# Substitutions in a nanobody against acylphosphatase

The binder, a nanobody, covers a mostly helical surface of acylphosphatase, where a partly hydrophobic stretch lies beside one rich in acidic side chains. All structures and binding effects here are computed estimates, which would need experiments to confirm them.

Target sequence: MNSIRVKLSVRGQVQGVGFRYFTRRTAEALCLTGWVRNCADGSVEAVLEGPEEAVSAALDDLRQGPAGGHVDALHCEKEPYRGEFDGFEVRF

Starting binder: QLQLVESGGGLVQAGGSMRLSCAASRNIITFILGWHRQAPGKQRELVAKIGLFNANYADSVKGRFTISRDNTKNTVYLQMNSLKVEDTAVYYCAARLSGSESHYWGQGTQVTVSS

Co-folded model of the target and the binder:
């Protein structure tokens, strides 16, 4: 299994528009693990772990985001896979 | 690797509706799925595409066509309402992985809209 880990930083109209819950919905549908949170600077931060193909599919949907928001930039950084999560959570 | 088979095309009167289906030979959950069309004498054009949740449409079909997917049946659909004569074309099902430029294509299904 070719599992990867990515760290995301998402900027735009991404807080208060359901972006965190869209991220959880997307990750859960693809059986990805990790977390998402709002940051004080207005961005959204996430970690996704799972099969590379599934992570890539999630990134495609997240770059567009939910209908009520607007993604200006999505920065993605690959990190060493850790297998440390047993689900996907919204963090506060 | 991936085979796509379209169905549901045919002859329909202008103003009518038609639903196209595309069956995939394997699980499609990680694919971006789409419908393209090619009218006589024209280049093949994107009609609609859908990721896991987000759909996008050509301006010419917005509000009239709806793309959807059923990942448990490995099937993608195109609901076409308020059909116009200019919607007449061969409609192709397409699939690709995120980050790939390469598409898998179906053989196409003819849609003919008569006035």
């Amino acid at each position: 299994m070719n599992s990867i880990r990515v760290k995301l930083s998402v900027r735009g109209q991404v807080q208060g528009v359901g972006f965190r819950y869209f991220t959880r919905r997307t990750a859960e549908a693809l059986c990805l693990t990790g977390w998402v949170r709002n940051c004080a600077d207005g961005s959204v931060e996430a970690v996704l772990e799972g099969p590379e193909e599934a992570v890539s599919a999630a990134l495609d949907d997240l770059r567009q985001g939910p209908a009520g928001g607007h993604v200006d930039a999505l920065h993605c950084e690959k990190e060493p896979y850790r297998g440390e999560f047993d689900g996907f959570e919204v963090r506060f | 690797q991936l085979q796509l088979v379209e169905s549901g095309g045919g002859l329909v009167q202008a103003g009518g509706s038609m639903r196209l289906s595309c069956a995939a030979s394997r699980n499609i959950i990680t694919f971006i799925l789409g419908w393209h069309r090619q009218a006589p004498g024209k280049q093949r054009e994107l009609v609609a595409k859908i990721g896991l949740f987000n759909a996008n449409y050509a301006d010419s079909v917005k509000g009239r066509f709806t793309i959807s997917r059923d990942n448990t049946k490995n099937t993608v659909y195109l609901q076409m309402n308020s059909l116009k004569v200019e919607d007449t074309a061969v409609y192709y099902c397409a699939a690709r992985l995120s980050g790939s430029e390469s598409h898998y294509w179906g053989q196409g299904t003819q849609v003919t809209v008569s006035s």

Numbering is sequential along each chain and follows no antibody scheme. The site spans target Phe22 to Leu30 and Glu53 to Gly65, and all three binding loops (CDR1, CDR2 and CDR3) reach it. Every substitution is in the binder, and each mutant is built on and compared with the baseline, the best design so far.

1. What happens to binding with threonine 30 to valine and glycine 51 to serine? In CDR1, Thr30 hydrogen-bonds to target Glu53 and lies against Glu53, Ala54 and Ala57. In CDR2, Gly51 grazes target Asp60 and Asp61. Result: Predicted binding increases, and this mutant becomes the baseline. Val30 rests on target Glu53 and Ala54, while Ser51 and binder Asn54 gain hydrogen bonds to the target's Asp61 side chain. These may outweigh a few lost contacts, though neither substitution is tested alone.

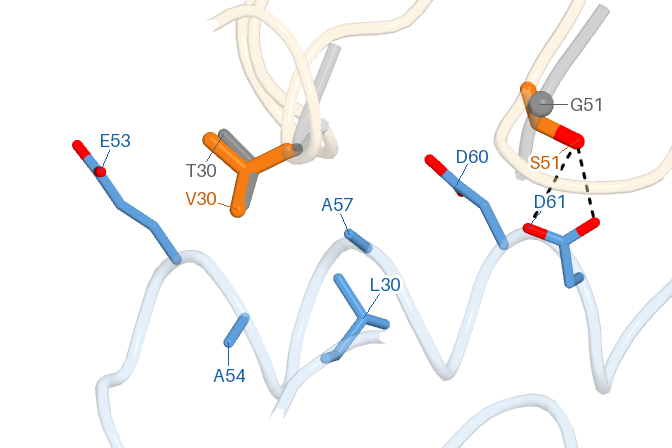
Threonine 30 to valine and glycine 51 to serine, with old side chains gray, new ones orange, and target residues including Glu53 and Asp61 blue. In every panel, a dashed line is a polar contact in that particular model; only those that persist from model to model count as bonds in the text.

2. If we swap leucine 33 to methionine, at a CDR1 position with no lasting target contact, does the binder hold on any differently? Result: Not really; the predicted hold is as before, and the baseline stays. Binder Ile29 gains contact with target Leu30, but Met33 does not engage the target, which probably explains the indifference.

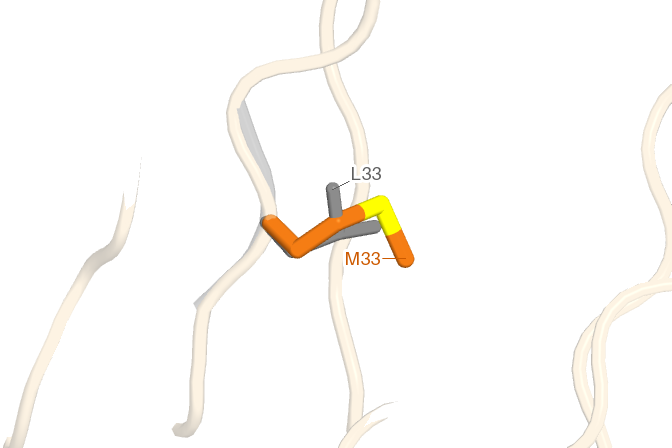
Leucine 33 to methionine, with no target residue near enough to draw.

3. Is asparagine 54 to threonine, with serine 98 to asparagine, bad news for binding? Asn54 in CDR2 hydrogen-bonds to target Asp61 and Gln64, and Ser98 in CDR3 to target Asp60 and the Ser56 backbone. Result: Yes, predicted binding suffers greatly. Thr54 merely leans on target Gln64, and Asn98 keeps the bond to target Ser56 but loses that to Asp60. Giving up bonds to both aspartates is the likely cost.

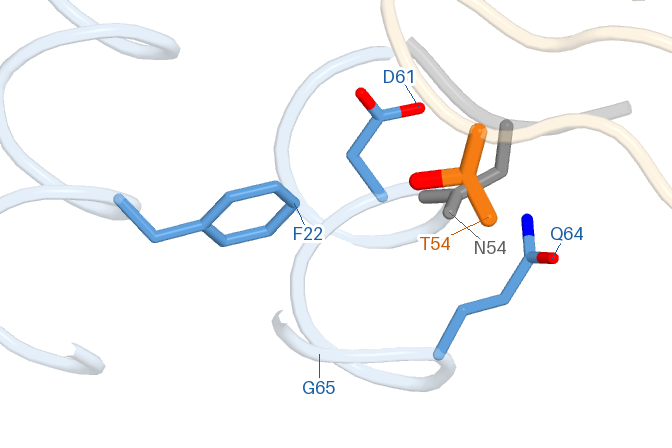
Asparagine 54 to threonine, near target Phe22, Asp61 and Gln64.

4. Is binding lower or higher after leucine 52 to phenylalanine? Leu52 in CDR2 sits against target Leu30, and its backbone hydrogen-bonds to target Asp61. Result: Much lower, by prediction. No reliable bound arrangement emerges, so the new contacts are unknown. The ring may not fit where leucine does.

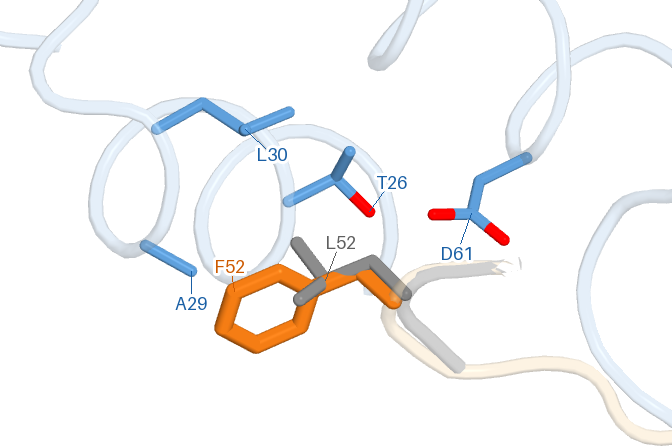
Leucine 52 to phenylalanine, near target Thr26, Leu30 and Asp61.

5. If you try serine 98 to tyrosine, replacing the residue that hydrogen-bonds to target Ser56 and Asp60, what would you anticipate? Result: A large predicted decline. Tyr98 lies against both residues and bonds to target Arg63 instead. The new bond apparently cannot replace those made by serine's close-set hydroxyl.

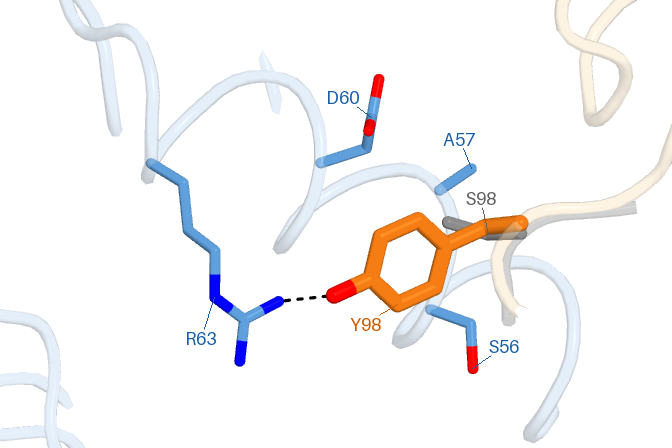
Serine 98 to tyrosine, near target Ser56, Asp60 and Arg63.

6. What happens on introducing arginine 26 to asparagine, leucine 52 to tyrosine and serine 98 to asparagine? Arg26 has no stable target contact, Leu52 meets target Leu30 and Asp61, and Ser98 bonds to target Ser56 and Asp60. Result: Predicted binding decreases sharply. The mutant cannot be placed on the target with confidence. Another ring at position 52 is a plausible cause, but the three effects cannot be separated.

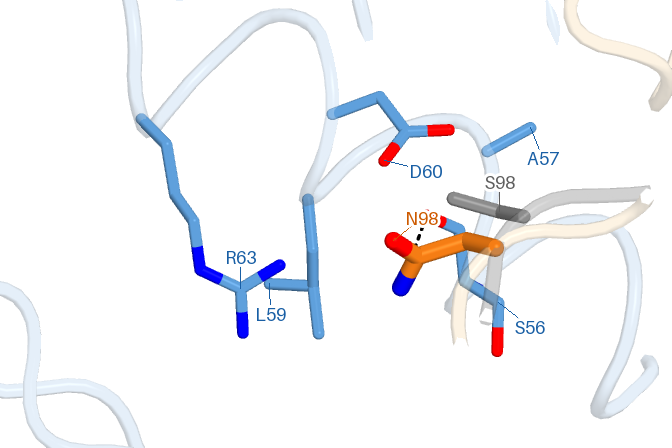
Serine 98 to asparagine, near target Ser56, Asp60 and Arg63.

7. Does swapping isoleucine 29 to histidine change the binder's hold? This CDR1 residue only brushes target Ala29 and Leu30. Result: Yes, it is predicted to lose much of its hold. His29 still brushes target Leu30, so the contacts do not explain the drop. Isoleucine may help shape the loop.

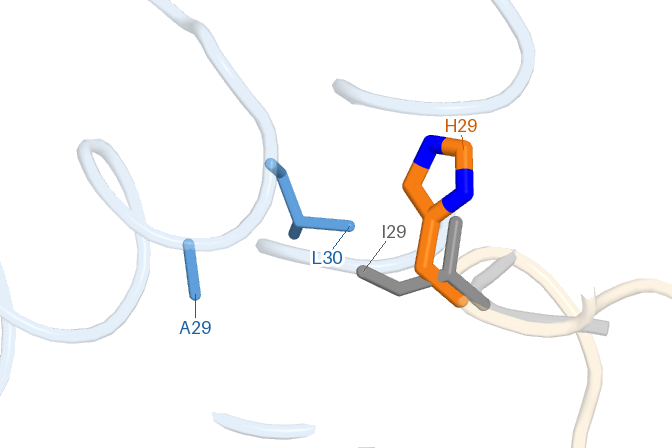
Isoleucine 29 to histidine, near target Ala29 and Leu30.

8. Is it bad news to combine isoleucine 32 to proline, leucine 52 to isoleucine and asparagine 54 to glutamate? Ile32 grazes target Asp60, Leu52 meets target Leu30 and Asp61, and Asn54 bonds to target Asp61 and Gln64. Result: Yes, computed binding suffers badly. There is no dependable model of the complex. Proline could distort the backbone, isoleucine branches differently from leucine, and glutamate could repel target Asp61.

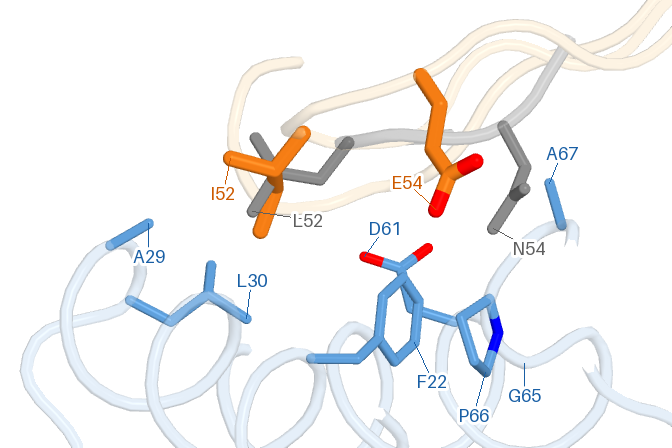
Leucine 52 to isoleucine and asparagine 54 to glutamate, near target Phe22, Leu30 and Asp61.

9. Is binding lower or higher after phenylalanine 53 to tyrosine? Phe53 in CDR2 nestles among target Phe22, Arg25, Thr26, Ala29 and Asp61, its backbone bonded to the last. Result: Neither; predicted binding is essentially the same, and the baseline stays. Tyr53 keeps all these contacts except target Ala29, suggesting that the shared ring does the work.

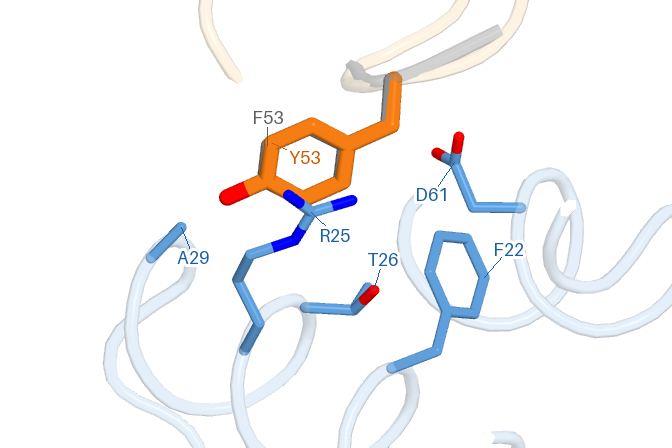
Phenylalanine 53 to tyrosine, near target Phe22, Arg25 and Thr26.

10. What would you anticipate from arginine 26 to proline with phenylalanine 53 to leucine? Arg26 has no regular target partner, while Phe53 covers the patch around target Phe22. Result: A steep predicted decline. Leu53 still touches target Phe22, Arg25 and Thr26 and keeps its backbone bond, but loses packing against target Ala29 and Asp61. The missing ring, a proline strain on CDR1, or both could be responsible.

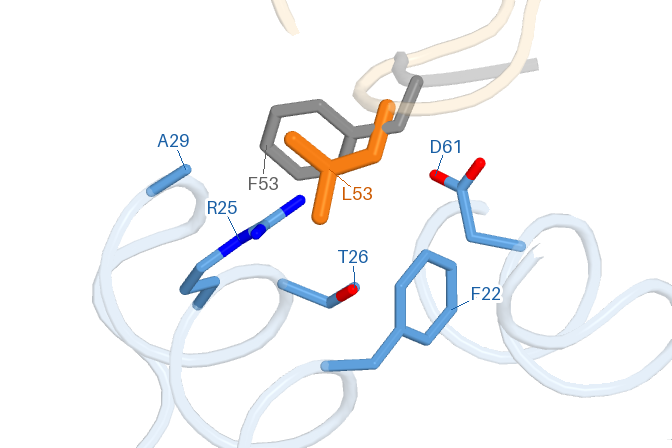
Phenylalanine 53 to leucine, near target Phe22, Arg25 and Thr26.

11. What happens with asparagine 54 to threonine alone, where Asn54 hydrogen-bonds to target Asp61 and Gln64? Result: Predicted binding decreases. Thr54 only rests against target Gln64, so the likely cause is losing bonds without gaining any packing. The drop is smaller than in mutant 3, implying that Asn98 adds harm there.

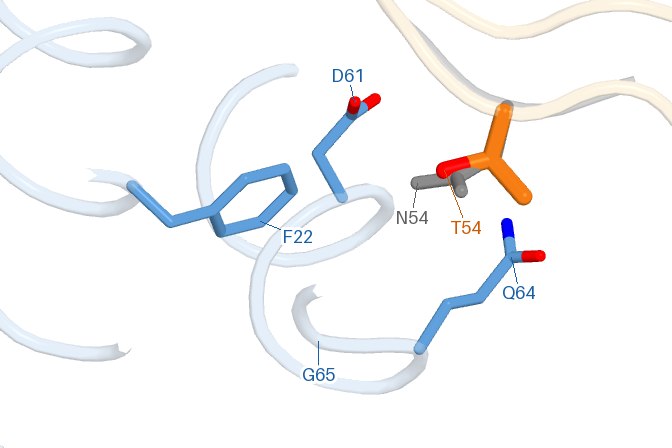
Asparagine 54 to threonine, near target Asp61, Gln64 and Gly65.

12. If we swap alanine 55 to proline, at a CDR2 position without persistent target contact, does the hold change? Result: Yes, the binder is predicted to hold on better, and Pro55 joins the baseline. It only skims target Gln64, but binder Asn54 regains a hydrogen bond to the target's Asp61 backbone. Proline restricts backbone motion and may steady the loop in a useful shape.

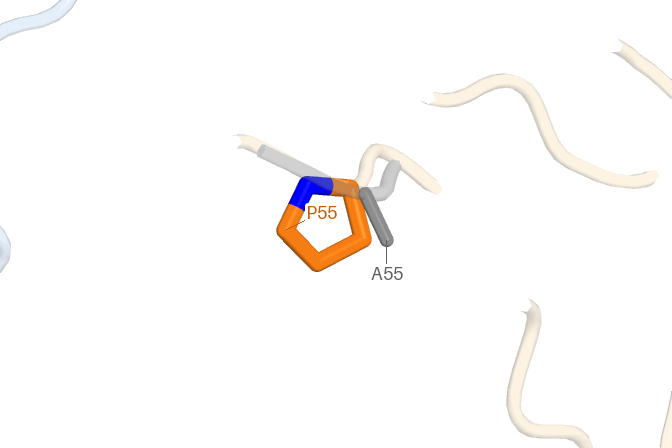
Alanine 55 to proline, with no target residue near enough to draw.

13. Are phenylalanine 53 to glutamate, asparagine 54 to histidine and leucine 97 to arginine bad news together? Phe53 covers the target's Phe22 patch, Asn54 bonds to target Asp61, and Leu97 in CDR3 lies against target Glu53. Result: Yes, predicted binding suffers heavily. Binder Glu53 forms a salt bridge with target Arg25, Arg97 forms one with target Glu53, and His54 bonds to target Asp61 and Gly65. Binder Asn56 loses its bond to target Gln64. The charge pairs may be poor compensation for lost hydrophobic packing.

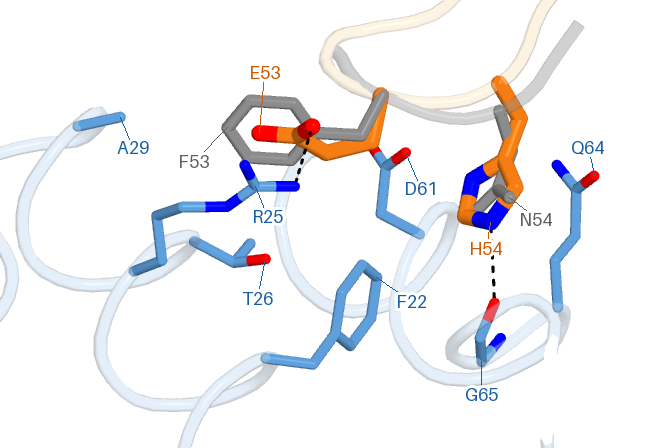
Phenylalanine 53 to glutamate and asparagine 54 to histidine, near target Phe22, Arg25 and Asp61.

14. Is binding lower or higher after phenylalanine 53 to tyrosine, asparagine 54 to valine and histidine 103 to leucine? Phe53 covers the target's Phe22 patch, Asn54 bonds to target Asp61 and touches Gln64, and His103 in CDR3 has no lasting target contact. Result: Higher, by prediction, and all three enter the baseline. Tyr53 stays on the patch, Val54 meets target Phe22 and Gln64, and Leu103 remains unengaged. Binder Ser51 gains a bond to target Gln64, while Ser98 loses its bond to target Ser56. Valine's new packing may offset the lost asparagine bonds, but no single substitution can take the credit.

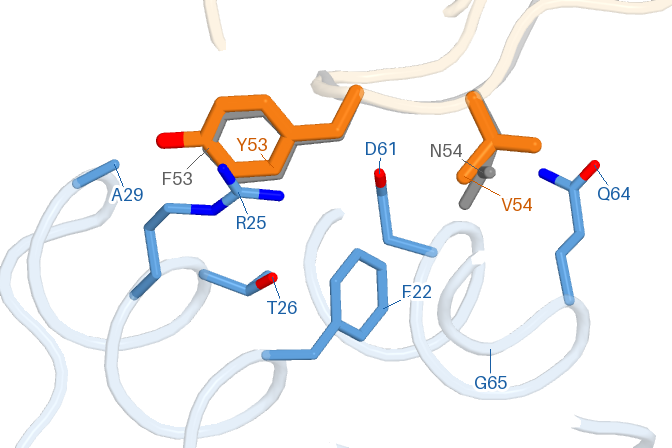
Phenylalanine 53 to tyrosine and asparagine 54 to valine, near target Phe22, Arg25 and Gln64.

15. What would you anticipate from serine 98 to arginine with glycine 99 to tyrosine? Ser98 touches target Ser56 and Ala57 and bonds to Asp60, while Gly99 grazes target Ser56. Result: Essentially no predicted change, so the baseline stays. Arg98 sits near the like-charged target Arg63, and binder Leu97 leaves target Glu53. Tyr99 lies against target Glu52 and Glu53, its backbone bonded to target Ser56. Gains and losses may cancel.

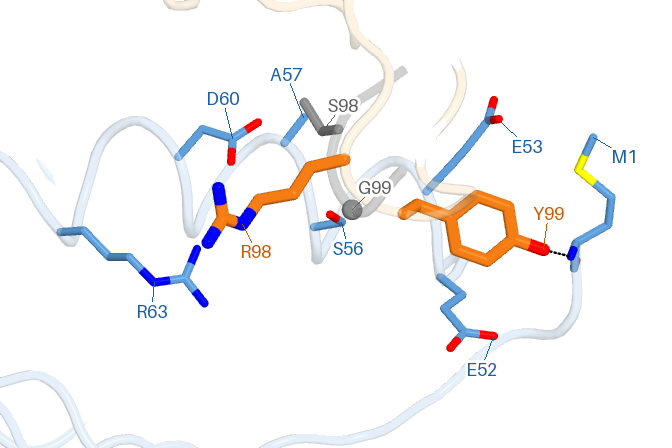
Serine 98 to arginine and glycine 99 to tyrosine, near target Glu52, Glu53, Ser56 and Arg63.

16. What happens with leucine 52 to arginine, where Leu52 adjoins target Leu30 and its backbone bonds to target Asp61? Result: Predicted binding decreases greatly. No trustworthy placement on the target emerges. Despite the acidic residues nearby, a long, charged side chain probably suits this hydrophobic spot poorly.

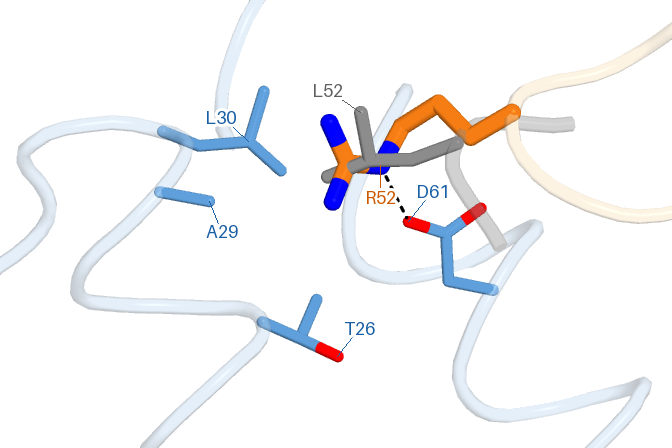
Leucine 52 to arginine, near target Thr26, Leu30 and Asp61.

17. Does swapping valine 30 to tyrosine alter the hold, given that Val30 rests on target Glu53 and Ala57? Result: Not really; the modelled hold is about the same, and Val30 stays. Tyr30 reaches target Leu30, Glu53 and Ala54 but leaves Ala57, apparently an even trade.

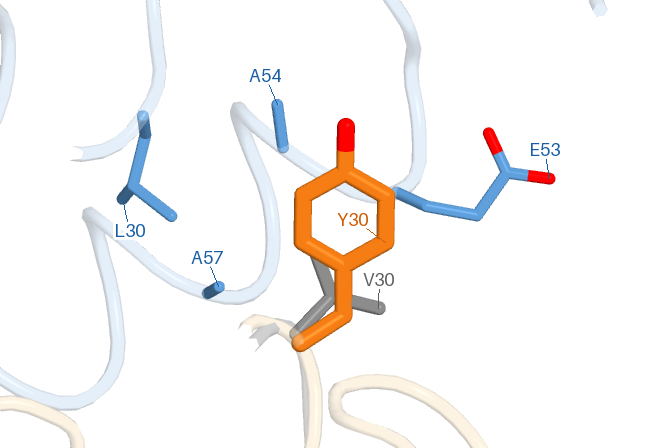
Valine 30 to tyrosine, near target Leu30, Glu53, Ala54 and Ala57.

18. Is serine 98 to histidine bad news, given that Ser98 touches target Ser56 and Ala57 and bonds to Asp60? Result: Yes, predicted binding suffers severely. His98 presses against target Ser56 and Asp60 without the hydrogen bond. As with tyrosine here, extra bulk seems a poor substitute for that bond.

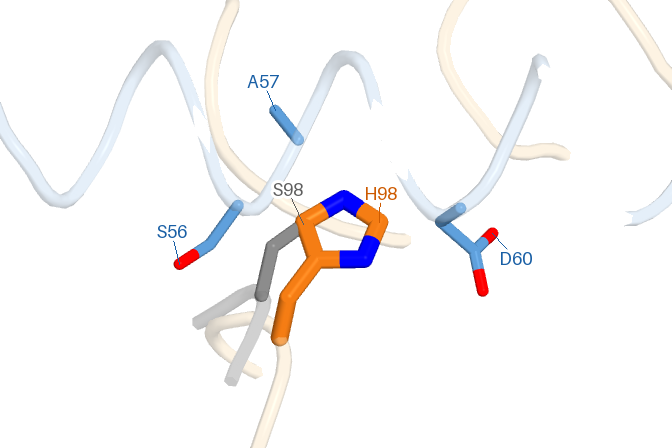
Serine 98 to histidine, near target Ser56, Ala57 and Asp60.

The best design is mutant 14, predicted to bind far better than the start. It carries threonine 30 to valine, glycine 51 to serine, phenylalanine 53 to tyrosine, asparagine 54 to valine, alanine 55 to proline and histidine 103 to leucine.

Final binder: QLQLVESGGGLVQAGGSMRLSCAASRNIIVFILGWHRQAPGKQRELVAKISLYVPNYADSVKGRFTISRDNTKNTVYLQMNSLKVEDTAVYYCAARLSGSESLYWGQGTQVTVSS

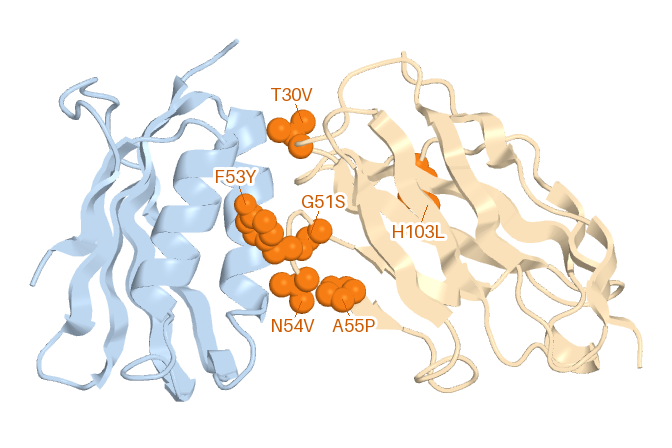
The final complex, with the target pale blue, the binder pale orange, and side chains that differ from the start as orange spheres.

What does this target want from a binder? The predictions favor a CDR2 anchored on target Asp61 through Ser51 and the backbone of binder residues 52 and 53. They favor leucine at 52, against target Leu30, and phenylalanine or tyrosine at 53, against target Phe22, Arg25 and Thr26. Position 54 works with a hydrogen-bonding asparagine or, alongside Tyr53 and Leu103, a valine that reaches target Phe22. Proline helps at 55, probably by shaping the loop.

In the other loops, the predictions favor isoleucine at 29 and a small serine at 98 that bonds to target Asp60, while position 30 accepts valine or tyrosine. They argue against rings or arginine at 52, histidine at 29, threonine at 54, and bulk at 98 without compensating contacts. Although the site is acidic, none of the mutants that add an arginine improves predicted binding.